Antibody side chains at the surface of HndB

The target was HndB, a subunit of a bacterial NADP-reducing hydrogenase. Its site combined hydrophobic and charged helical residues with a strand leucine and several acidic loops.

Target sequence: MGKIKSLEELMKIKENTLKNVKMREEGKRGRIIVAMGTCGIAAGAKDTLKAIVETLSELNIDDISVVQSGCMGLCEVEPTIKVELDGEVPVIYGHVTPENAKRIIKSHIVAGEQVGELIVKRGEE

Starting antibody Fv: VH: QVQLVQSGAEVKKPGASVKVSCKASGYNSKTDLIHWVRQAPGQGLEWMGYIVPGLGIIKYNEKFKGKATMTSDTSASTAYMELSSLRSDDTAVYYCARSGYFRMKLDYWGQGTTVTVSS VL: DIVMTQSPSTLSASVGDRVTITCKASQSIYRFLAWYQQKPGKAPKLLISDASKLQSGVPSRFSGSGSGTEFTLTISSLQPDDFATYFCQQYYTTTLTFGQGTKLEIK

Co-folded model of the target and the binder:
């Protein structure tokens, strides 16, 4: 915690720590959250969700859960997904077509390299 | 269980190349990573890079870019590391090691391959 | 790259001693630290992951602690089989780095 500069930073670190402990207790290393609000669905979020589930299954990845959520407030860049991995600040990707979802899983989930050009937001509140 | 068996020791002259193999069994060929680690005589461990054989994703430690080339043959369950333009300071034991995806601790190791470069 | 610094470089101890080896990271790596044991002529063996989780088959006299930038490996009662070189390694980033090693020698 060497350079915590504010109470807000401390509270965010504490919140992320508690989330990570819960994931480890459930045997998960992370989760992918697909925004399934009205604008997300209209932009193809159901196909994105299917691609994520199929890709994780094809790669035999069983410690990443897939969760649906409502709108993330980012309709102009839908479909959006949030990637939460143990020990990493959450990242929201936009324009996540089925092809981009497959790319994100292979690069970020497997190889640990975020797909920088698809990132629309880092962190969360 | 995961098992990694490496090719035998090599003696080479400066300027030659060498290709070390690492045959893996009992691992997830789709997402498991094979890492290469160097240990010069009497020295510590140096991470050289990894390959994801199932996906063809490769990352090199910058120090070894241009020196090392990592490849794999998934049908043979074998990873390879080739060293080019060998110099005497390339003399070392070269290990392959396995990690799972994400947060890459090295839980299984090959027995090591000694490469000796001498004139 | 994240620099991992071990201390001491060499440690002399007797059977039955409690020994502690320290590993410092140049930036926070959270808990993503592993400890390895290496005997002469052998490959390294993973002892501890996630700073404190003992690997299967590792004697309970080994323990790890720490988070962030400072980590320790402790052997509570040294046995003859424990004389070896110990390395820490961070895996917080995908560019893996090792400490320089600590050689544990019989006194």
């Amino acid at each position: 915690m060497g350079k915590i500069k504010s109470l807000e930073e401390l509270m965010k670190i504490k919140e992320n720590t508690l989330k990570n402990v819960k994931m480890r207790e459930e045997g998960k290393r992370g989760r992918i959250i697909v925004a399934m609000g009205t604008c997300g669905i209209a932009a193809g979020a159901k196909d994105t969700l299917k691609a994520i589930v199929e890709t994780l299954s094809e790669l035999n990845i069983d410690d990443i859960s897939v969760v649906q959520s409502g709108c993330m407030g980012l309709c102009e860049v839908e479909p959006t997904i949030k990637v939460e991995l143990d020990g990493e600040v959450p990242v929201i990707y936009g324009h996540v077509t089925p092809e981009n979802a497959k790319r994100i899983i292979k690069s970020h989930i497997v190889a640990g390299e975020q797909v920088g050009e698809l990132i629309v937001k880092r962190g969360e509140e | 269980q995961v098992q990694l068996v490496q090719s035998g020791a090599e003696v080479k002259k400066p300027g030659a190349s060498v290709k070390v193999s690492c045959k893996a069994s009992g691992y997830n060929s789709k997402t498991d990573l094979i890492h290469w680690v160097r240990q010069a005589p009497g020295q510590g461990l140096e991470w050289m890079g990894y390959i994801v054989p199932g996906l063809g994703i490769i990352k090199y430690n910058e120090k070894f870019k241009g020196k090392a080339t990592m490849t794999s043959d998934t049908s043979a369950s074998t990873a390879y590391m080739e060293l080019s333009s060998l110099r005497s300071d390339d003399t070392a034991v070269y290990y392959c090691a396995r990690s799972g995806y994400f947060r890459m601790k090295l839980d299984y190791w090959g027995q090591g391959t000694t490469v000796t470069v001498s004139s | 790259d994240i620099v991992m610094t071990q201390s001491p470089s060499t440690l002399s101890a007797s059977v039955g001693d409690r020994v502690t080896i320290t590993c410092k990271a140049s930036q926070s790596i959270y808990r993503f630290l592993a400890w390895y044991q290496q005997k002469p002529g052998k490959a390294p063996k993973l002892l501890i992951s996630d700073a404190s989780k003992l690997q299967s088959g590792v004697p309970s006299r080994f323990s790890g602690s720490g988070s962030g930038t400072e980590f320790t490996l402790t052997i509570s009662s040294l046995q003859p089989d424990d004389f070896a070189t110990y390395f820490c390694q961070q895996y917080y980033t995908t560019t893996l780095t090792f400490g320089q090693g600590t050689k544990l020698e019989i006194k």

Binder residues are marked HC (heavy chain) or LC (light chain) and numbered sequentially along each chain, while unmarked residues belong to the target. All structures and effects on binding were computed rather than measured, and are best read as plausible estimates. Each candidate was made from, and compared with, the best design so far, called the template.

The first candidate was HC T31L + LC T94S. HC Thr31, in CDR-H1, lay against Leu59, Ile61 and Val110, while LC Thr94, in CDR-L3, touched Gly112 and hydrogen-bonded to Glu113. The pair was predicted to be severely damaging, and the starting design remained the template. No reliable complex emerged from which to read new contacts. Leucine may have been too bulky, or serine may have missed the packing supplied by threonine's methyl group.

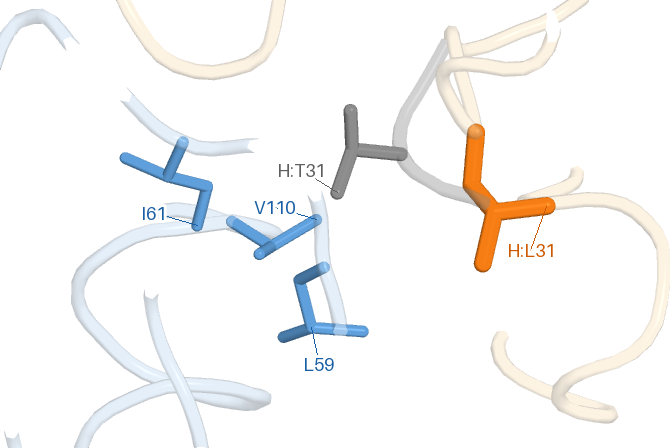
HC T31L is overlaid on the template's pose near Leu59, Ile61 and Val110, with the old side chain gray, the new one orange and target residues blue. Dashes in these pictures mark polar contacts in a single prediction; the text goes by what most predictions agree on, which may be fewer bonds.

HC N28Y + HC F102P changed a CDR-H1 asparagine that grazed Leu59 and Asn60, and a CDR-H3 phenylalanine that rested on Leu85. This candidate was predicted to impair binding greatly and was dropped, its placement on the target uncertain. Proline restricts the backbone and lacks an amide hydrogen, so it could have distorted CDR-H3, although the large tyrosine could also have contributed.

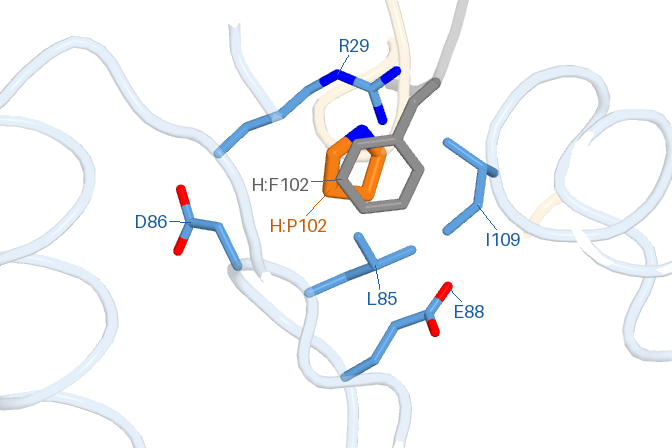
HC F102P is shown with target Arg29, Leu85, Asp86, Glu88 and Ile109.

Next came HC Y101F + LC F32N. In CDR-H3, HC Tyr101 met Ile61, Ile109 and Val110 and hydrogen-bonded to Asp63; in CDR-L1, LC Phe32 covered Asp86 and Gly87. The prediction was of heavy damage, and the template stood. With no dependable structure, the cause could only be inferred: one mutation removed a hydroxyl suited to a carboxylate, and the other a flat ring suited to exposed backbone.

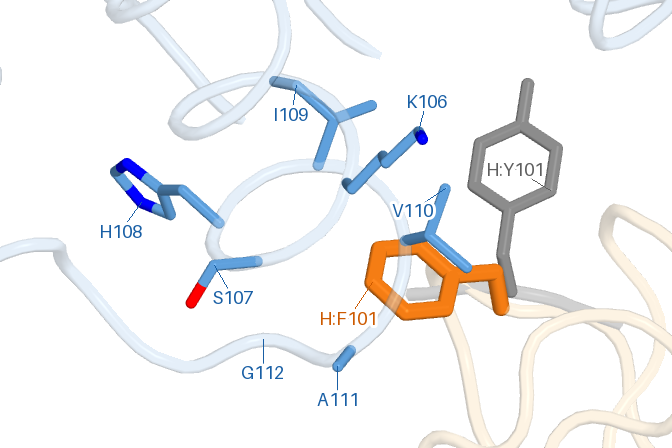
HC Y101F is placed on the template's pose beside the target stretch from Lys106 to Gly112.

HC Y101L + LC R31D replaced the same tyrosine and a CDR-L1 arginine that formed a salt bridge with Asp86 while lying against the like-charged Arg24. Binding was predicted to be sharply impaired, and the candidate, lacking a credible pose, was set aside. Aspartate might have suited Arg24 but would probably have repelled Asp86, and leucine offered neither the tyrosine's ring nor its hydroxyl.

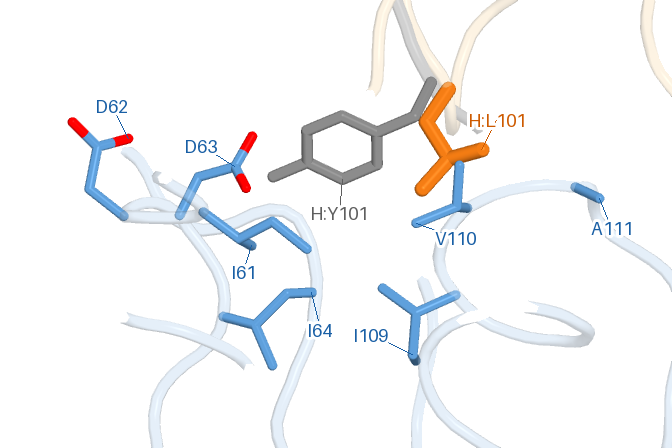
HC Y101L is superimposed on the template's pose near target Ile61, Asp63, Ile109 and Val110.

The single mutation HC F102H altered the ring that rested on Leu85. It was predicted to be advantageous and entered the template. HC His102 kept the Leu85 contact, packed against and hydrogen-bonded to Arg29, and made a backbone-to-backbone hydrogen bond with Val110. Nearby, HC Tyr101 gained contact with Arg29, HC Arg103 formed a salt bridge with Glu88, and HC Lys105 no longer lay close to the positive charge of Arg29. A smaller ring able to hydrogen-bond apparently suited this partly polar spot and let the surrounding loop settle.

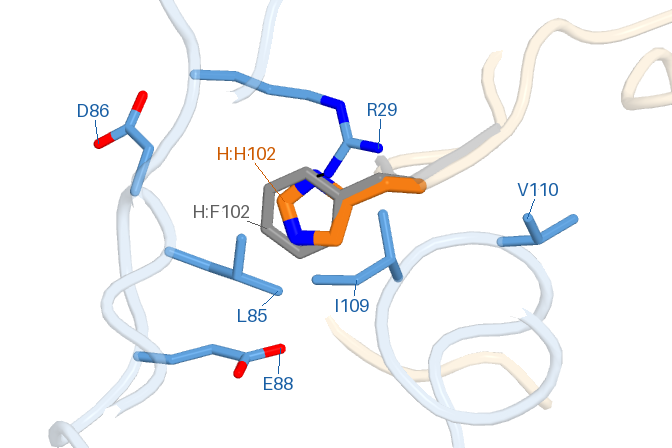
HC F102H is shown among target Arg29, Leu85, Glu88 and Val110.

HC V52I + LC Y30F involved two marginal contacts, those of HC Val52 in CDR-H2 with Val110 and of LC Tyr30 in CDR-L1 with Gly87. Together the mutations were predicted to improve binding, and both were carried forward. HC Ile52 packed against Ala111, LC Phe30 still only brushed Gly87, and HC Tyr50 lost its hydrogen bond to the Ala111 backbone. Added hydrophobic packing may have outweighed that loss, but neither mutation was tested alone.

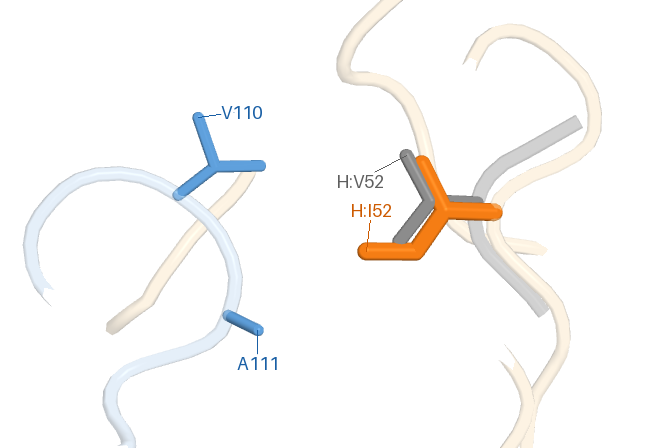
HC V52I is shown beside target Val110 and Ala111.

Both mutations of HC L55D + HC K59H lay in CDR-H2, where the leucine leaned on Lys106 and Val110 and the lysine formed a salt bridge with Glu113. They were predicted to be highly damaging and were not kept. The complex could not be modelled with confidence. Although aspartate might have paired with Lys106, burying a charge beside Val110 would be costly, and a mostly neutral histidine would be a weaker partner for Glu113.

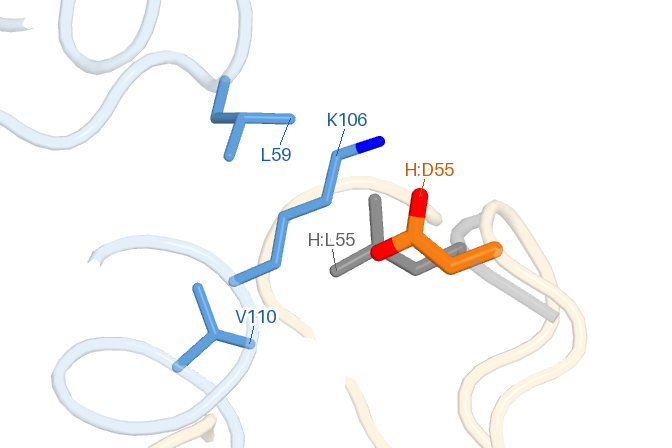
HC L55D is laid onto the template's pose with target Leu59, Lys106 and Val110.

HC R103S changed only the CDR-H3 arginine, which hydrogen-bonded to the Asp86 backbone and paired with Glu88. This mutation alone was predicted to impair binding severely, so the arginine stayed. No trustworthy pose remained, presumably because serine had neither the reach nor the charge to engage this acidic loop.

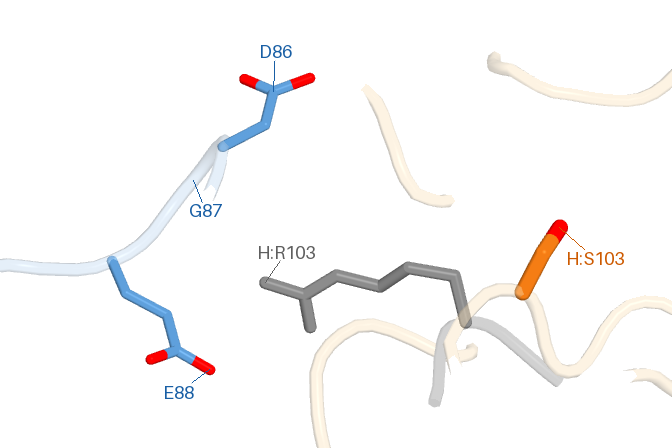
HC R103S is overlaid on the template's pose at target Asp86, Gly87 and Glu88.

In LC F30Y + LC F32N, both original rings faced Gly87, the first loosely and the second closely. The combination was predicted to be very damaging, gave no convincing complex and was discarded. Tyrosine at LC position 30 had been compatible with a bound pose in earlier templates, so suspicion fell mainly on the loss of LC Phe32, though this candidate did not isolate it.

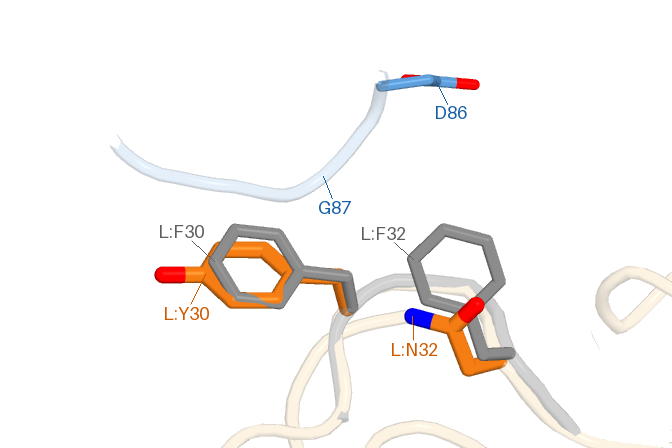
LC F30Y + LC F32N is placed on the template's pose next to target Asp86 and Gly87.

HC L55I + HC I57V returned to CDR-H2, where HC Leu55 contacted Lys106 and Val110 and HC Ile57 contacted Lys106. Predicted binding was greatly impaired, and the template was retained. There was no reliable structure to explain so large an effect from such conservative changes. Moving one branch point and shortening the neighboring side chain may have loosened the fit against the helix.

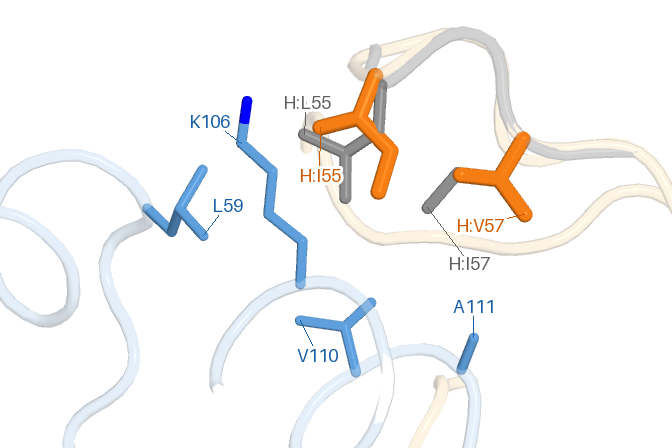
HC L55I + HC I57V is superimposed on the template's pose near target Leu59, Lys106, Val110 and Ala111.

HC Y101F + LC F32T was built on a template in which HC Tyr101 touched Arg29, Ile61 and Val110 and still hydrogen-bonded to Asp63, while LC Phe32 lay over Gly87. The pair was predicted to be strongly damaging and was rejected, with its pose unresolved. Loss of the hydroxyl, the LC ring or both was the likely cause. Every candidate altering either position had fared badly, but each carried a second mutation.

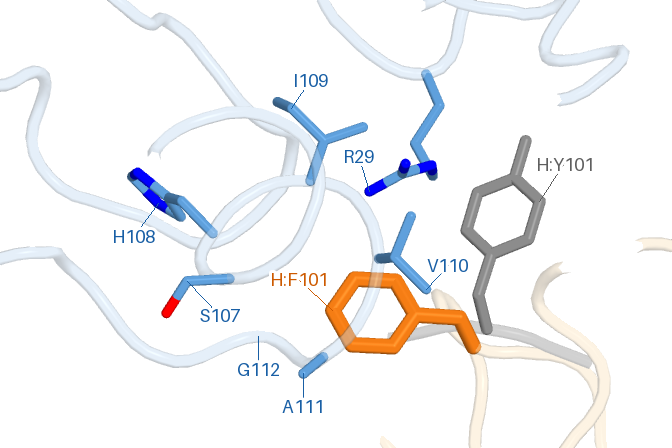
HC Y101F is laid onto the template's pose with target Arg29 and Ser107 through Gly112.

HC Y50V + HC R103K exchanged a CDR-H2 tyrosine, by now only skimming Ala111, and the arginine that engaged Asp86 and Glu88. A large impairment of binding was predicted, and neither mutation was adopted. The new contacts could not be established. Lysine preserved the charge, so arginine's reach and hydrogen-bonding geometry may have mattered; alternatively, the tyrosine may have supported the neighboring antibody loops.

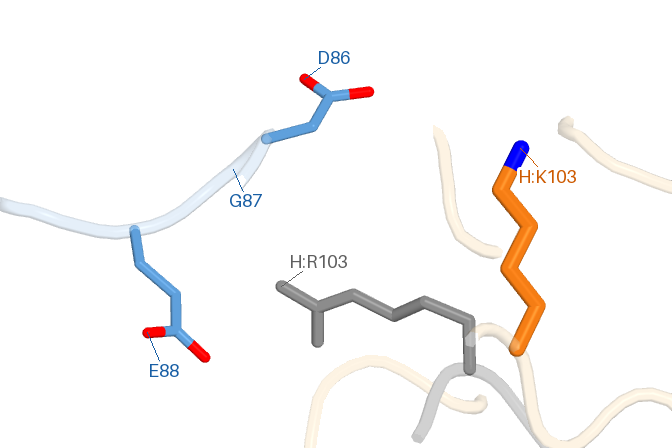
HC R103K is overlaid on the template's pose beside target Asp86, Gly87 and Glu88.

HC I57M + LC F30L replaced the isoleucine against Lys106 and the phenylalanine at the edge of Gly87. The candidate was predicted to be advantageous and became the template. HC Met57 maintained the Lys106 contact, and LC Leu30 sat more closely against Gly87. Leucine may have fitted the loop better than a rigid ring, and flexible methionine may have adapted to the lysine's aliphatic stem, but their contributions could not be separated.

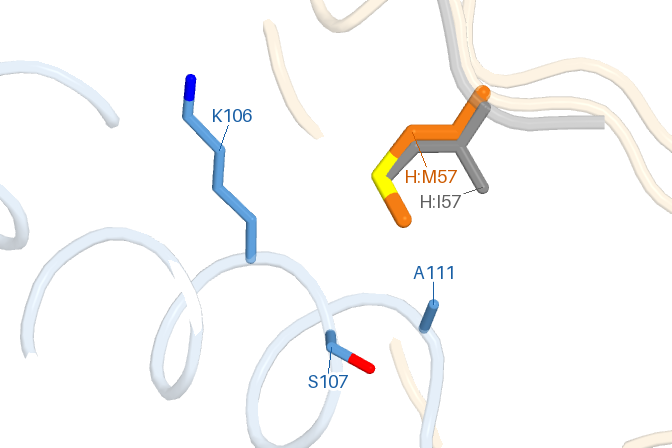
HC I57M is shown with target Lys106, Ser107 and Ala111.

HC M57Q + HC R103N put amides in place of the methionine on Lys106 and the arginine, which in this template bonded to the Asp86 backbone without the Glu88 salt bridge. The mutations were predicted to be severely damaging and were left out. No well-defined complex resulted. Asparagine was probably too short to reach Asp86, and glutamine may have weakened the nonpolar contact with Lys106.

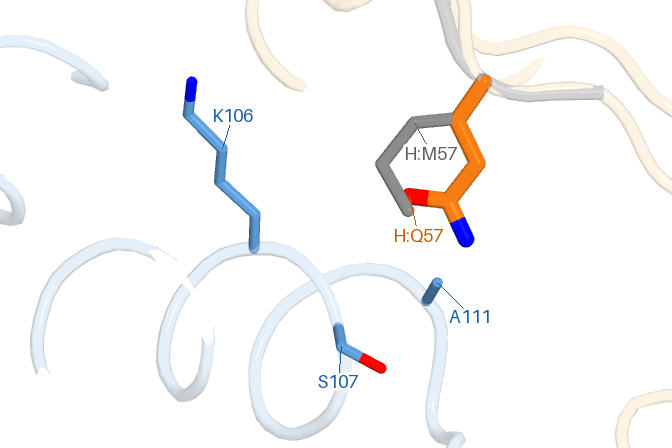
HC M57Q is placed on the template's pose near target Lys106, Ser107 and Ala111.

The best design carried HC V52I + HC I57M + HC F102H + LC Y30L and was predicted to bind far better than the starting Fv.

Final sequence: VH: QVQLVQSGAEVKKPGASVKVSCKASGYNSKTDLIHWVRQAPGQGLEWMGYIIPGLGMIKYNEKFKGKATMTSDTSASTAYMELSSLRSDDTAVYYCARSGYHRMKLDYWGQGTTVTVSS VL: DIVMTQSPSTLSASVGDRVTITCKASQSILRFLAWYQQKPGKAPKLLISDASKLQSGVPSRFSGSGSGTEFTLTISSLQPDDFATYFCQQYYTTTLTFGQGTKLEIK

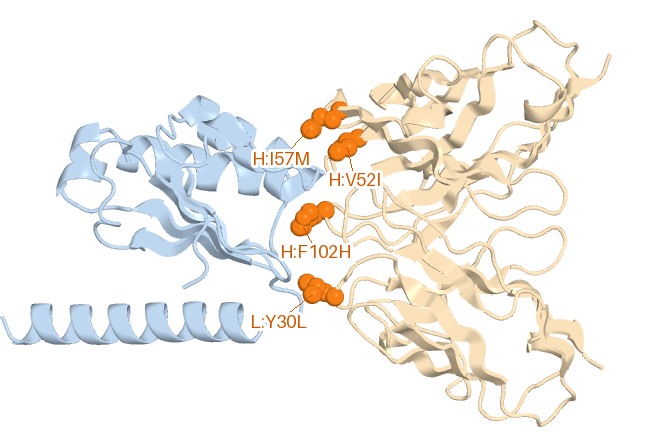
The whole final complex is shown with the target pale blue, the binder pale orange and side chains differing from the start as orange spheres.

Overall, the predictions favored a CDR-H3 that combined packing with hydrogen bonding: tyrosine at HC 101 between Ile61, Val110 and Asp63, histidine at HC 102 bonding to Arg29 and, in the final complex, Glu88, and arginine at HC 103 reaching the Asp86 backbone. The evidence was clearest for HC 102 and HC 103, which were mutated singly.

Around that center, the favored design placed HC Thr31, HC Leu55, HC Met57 and HC Met104 against the target's helices, kept isoleucine at HC 52, and covered Gly87 with hydrophobic LC Leu30 and LC Phe32. Positive side chains met the acidic rim, HC Lys30 at Glu58, LC Arg31 at Asp86 and HC Lys59 at Glu113, which also accepted a hydrogen bond from LC Thr94. The predictions argued against shortening HC Arg103. With the lesser certainty of paired mutations, they also disfavored proline at HC 102, removal of the HC Tyr101 hydroxyl or LC Phe32 ring, polar residues at HC 55 and HC 57, and loss of the rim's salt bridges. Even similar hydrophobic side chains were not freely interchangeable against this surface.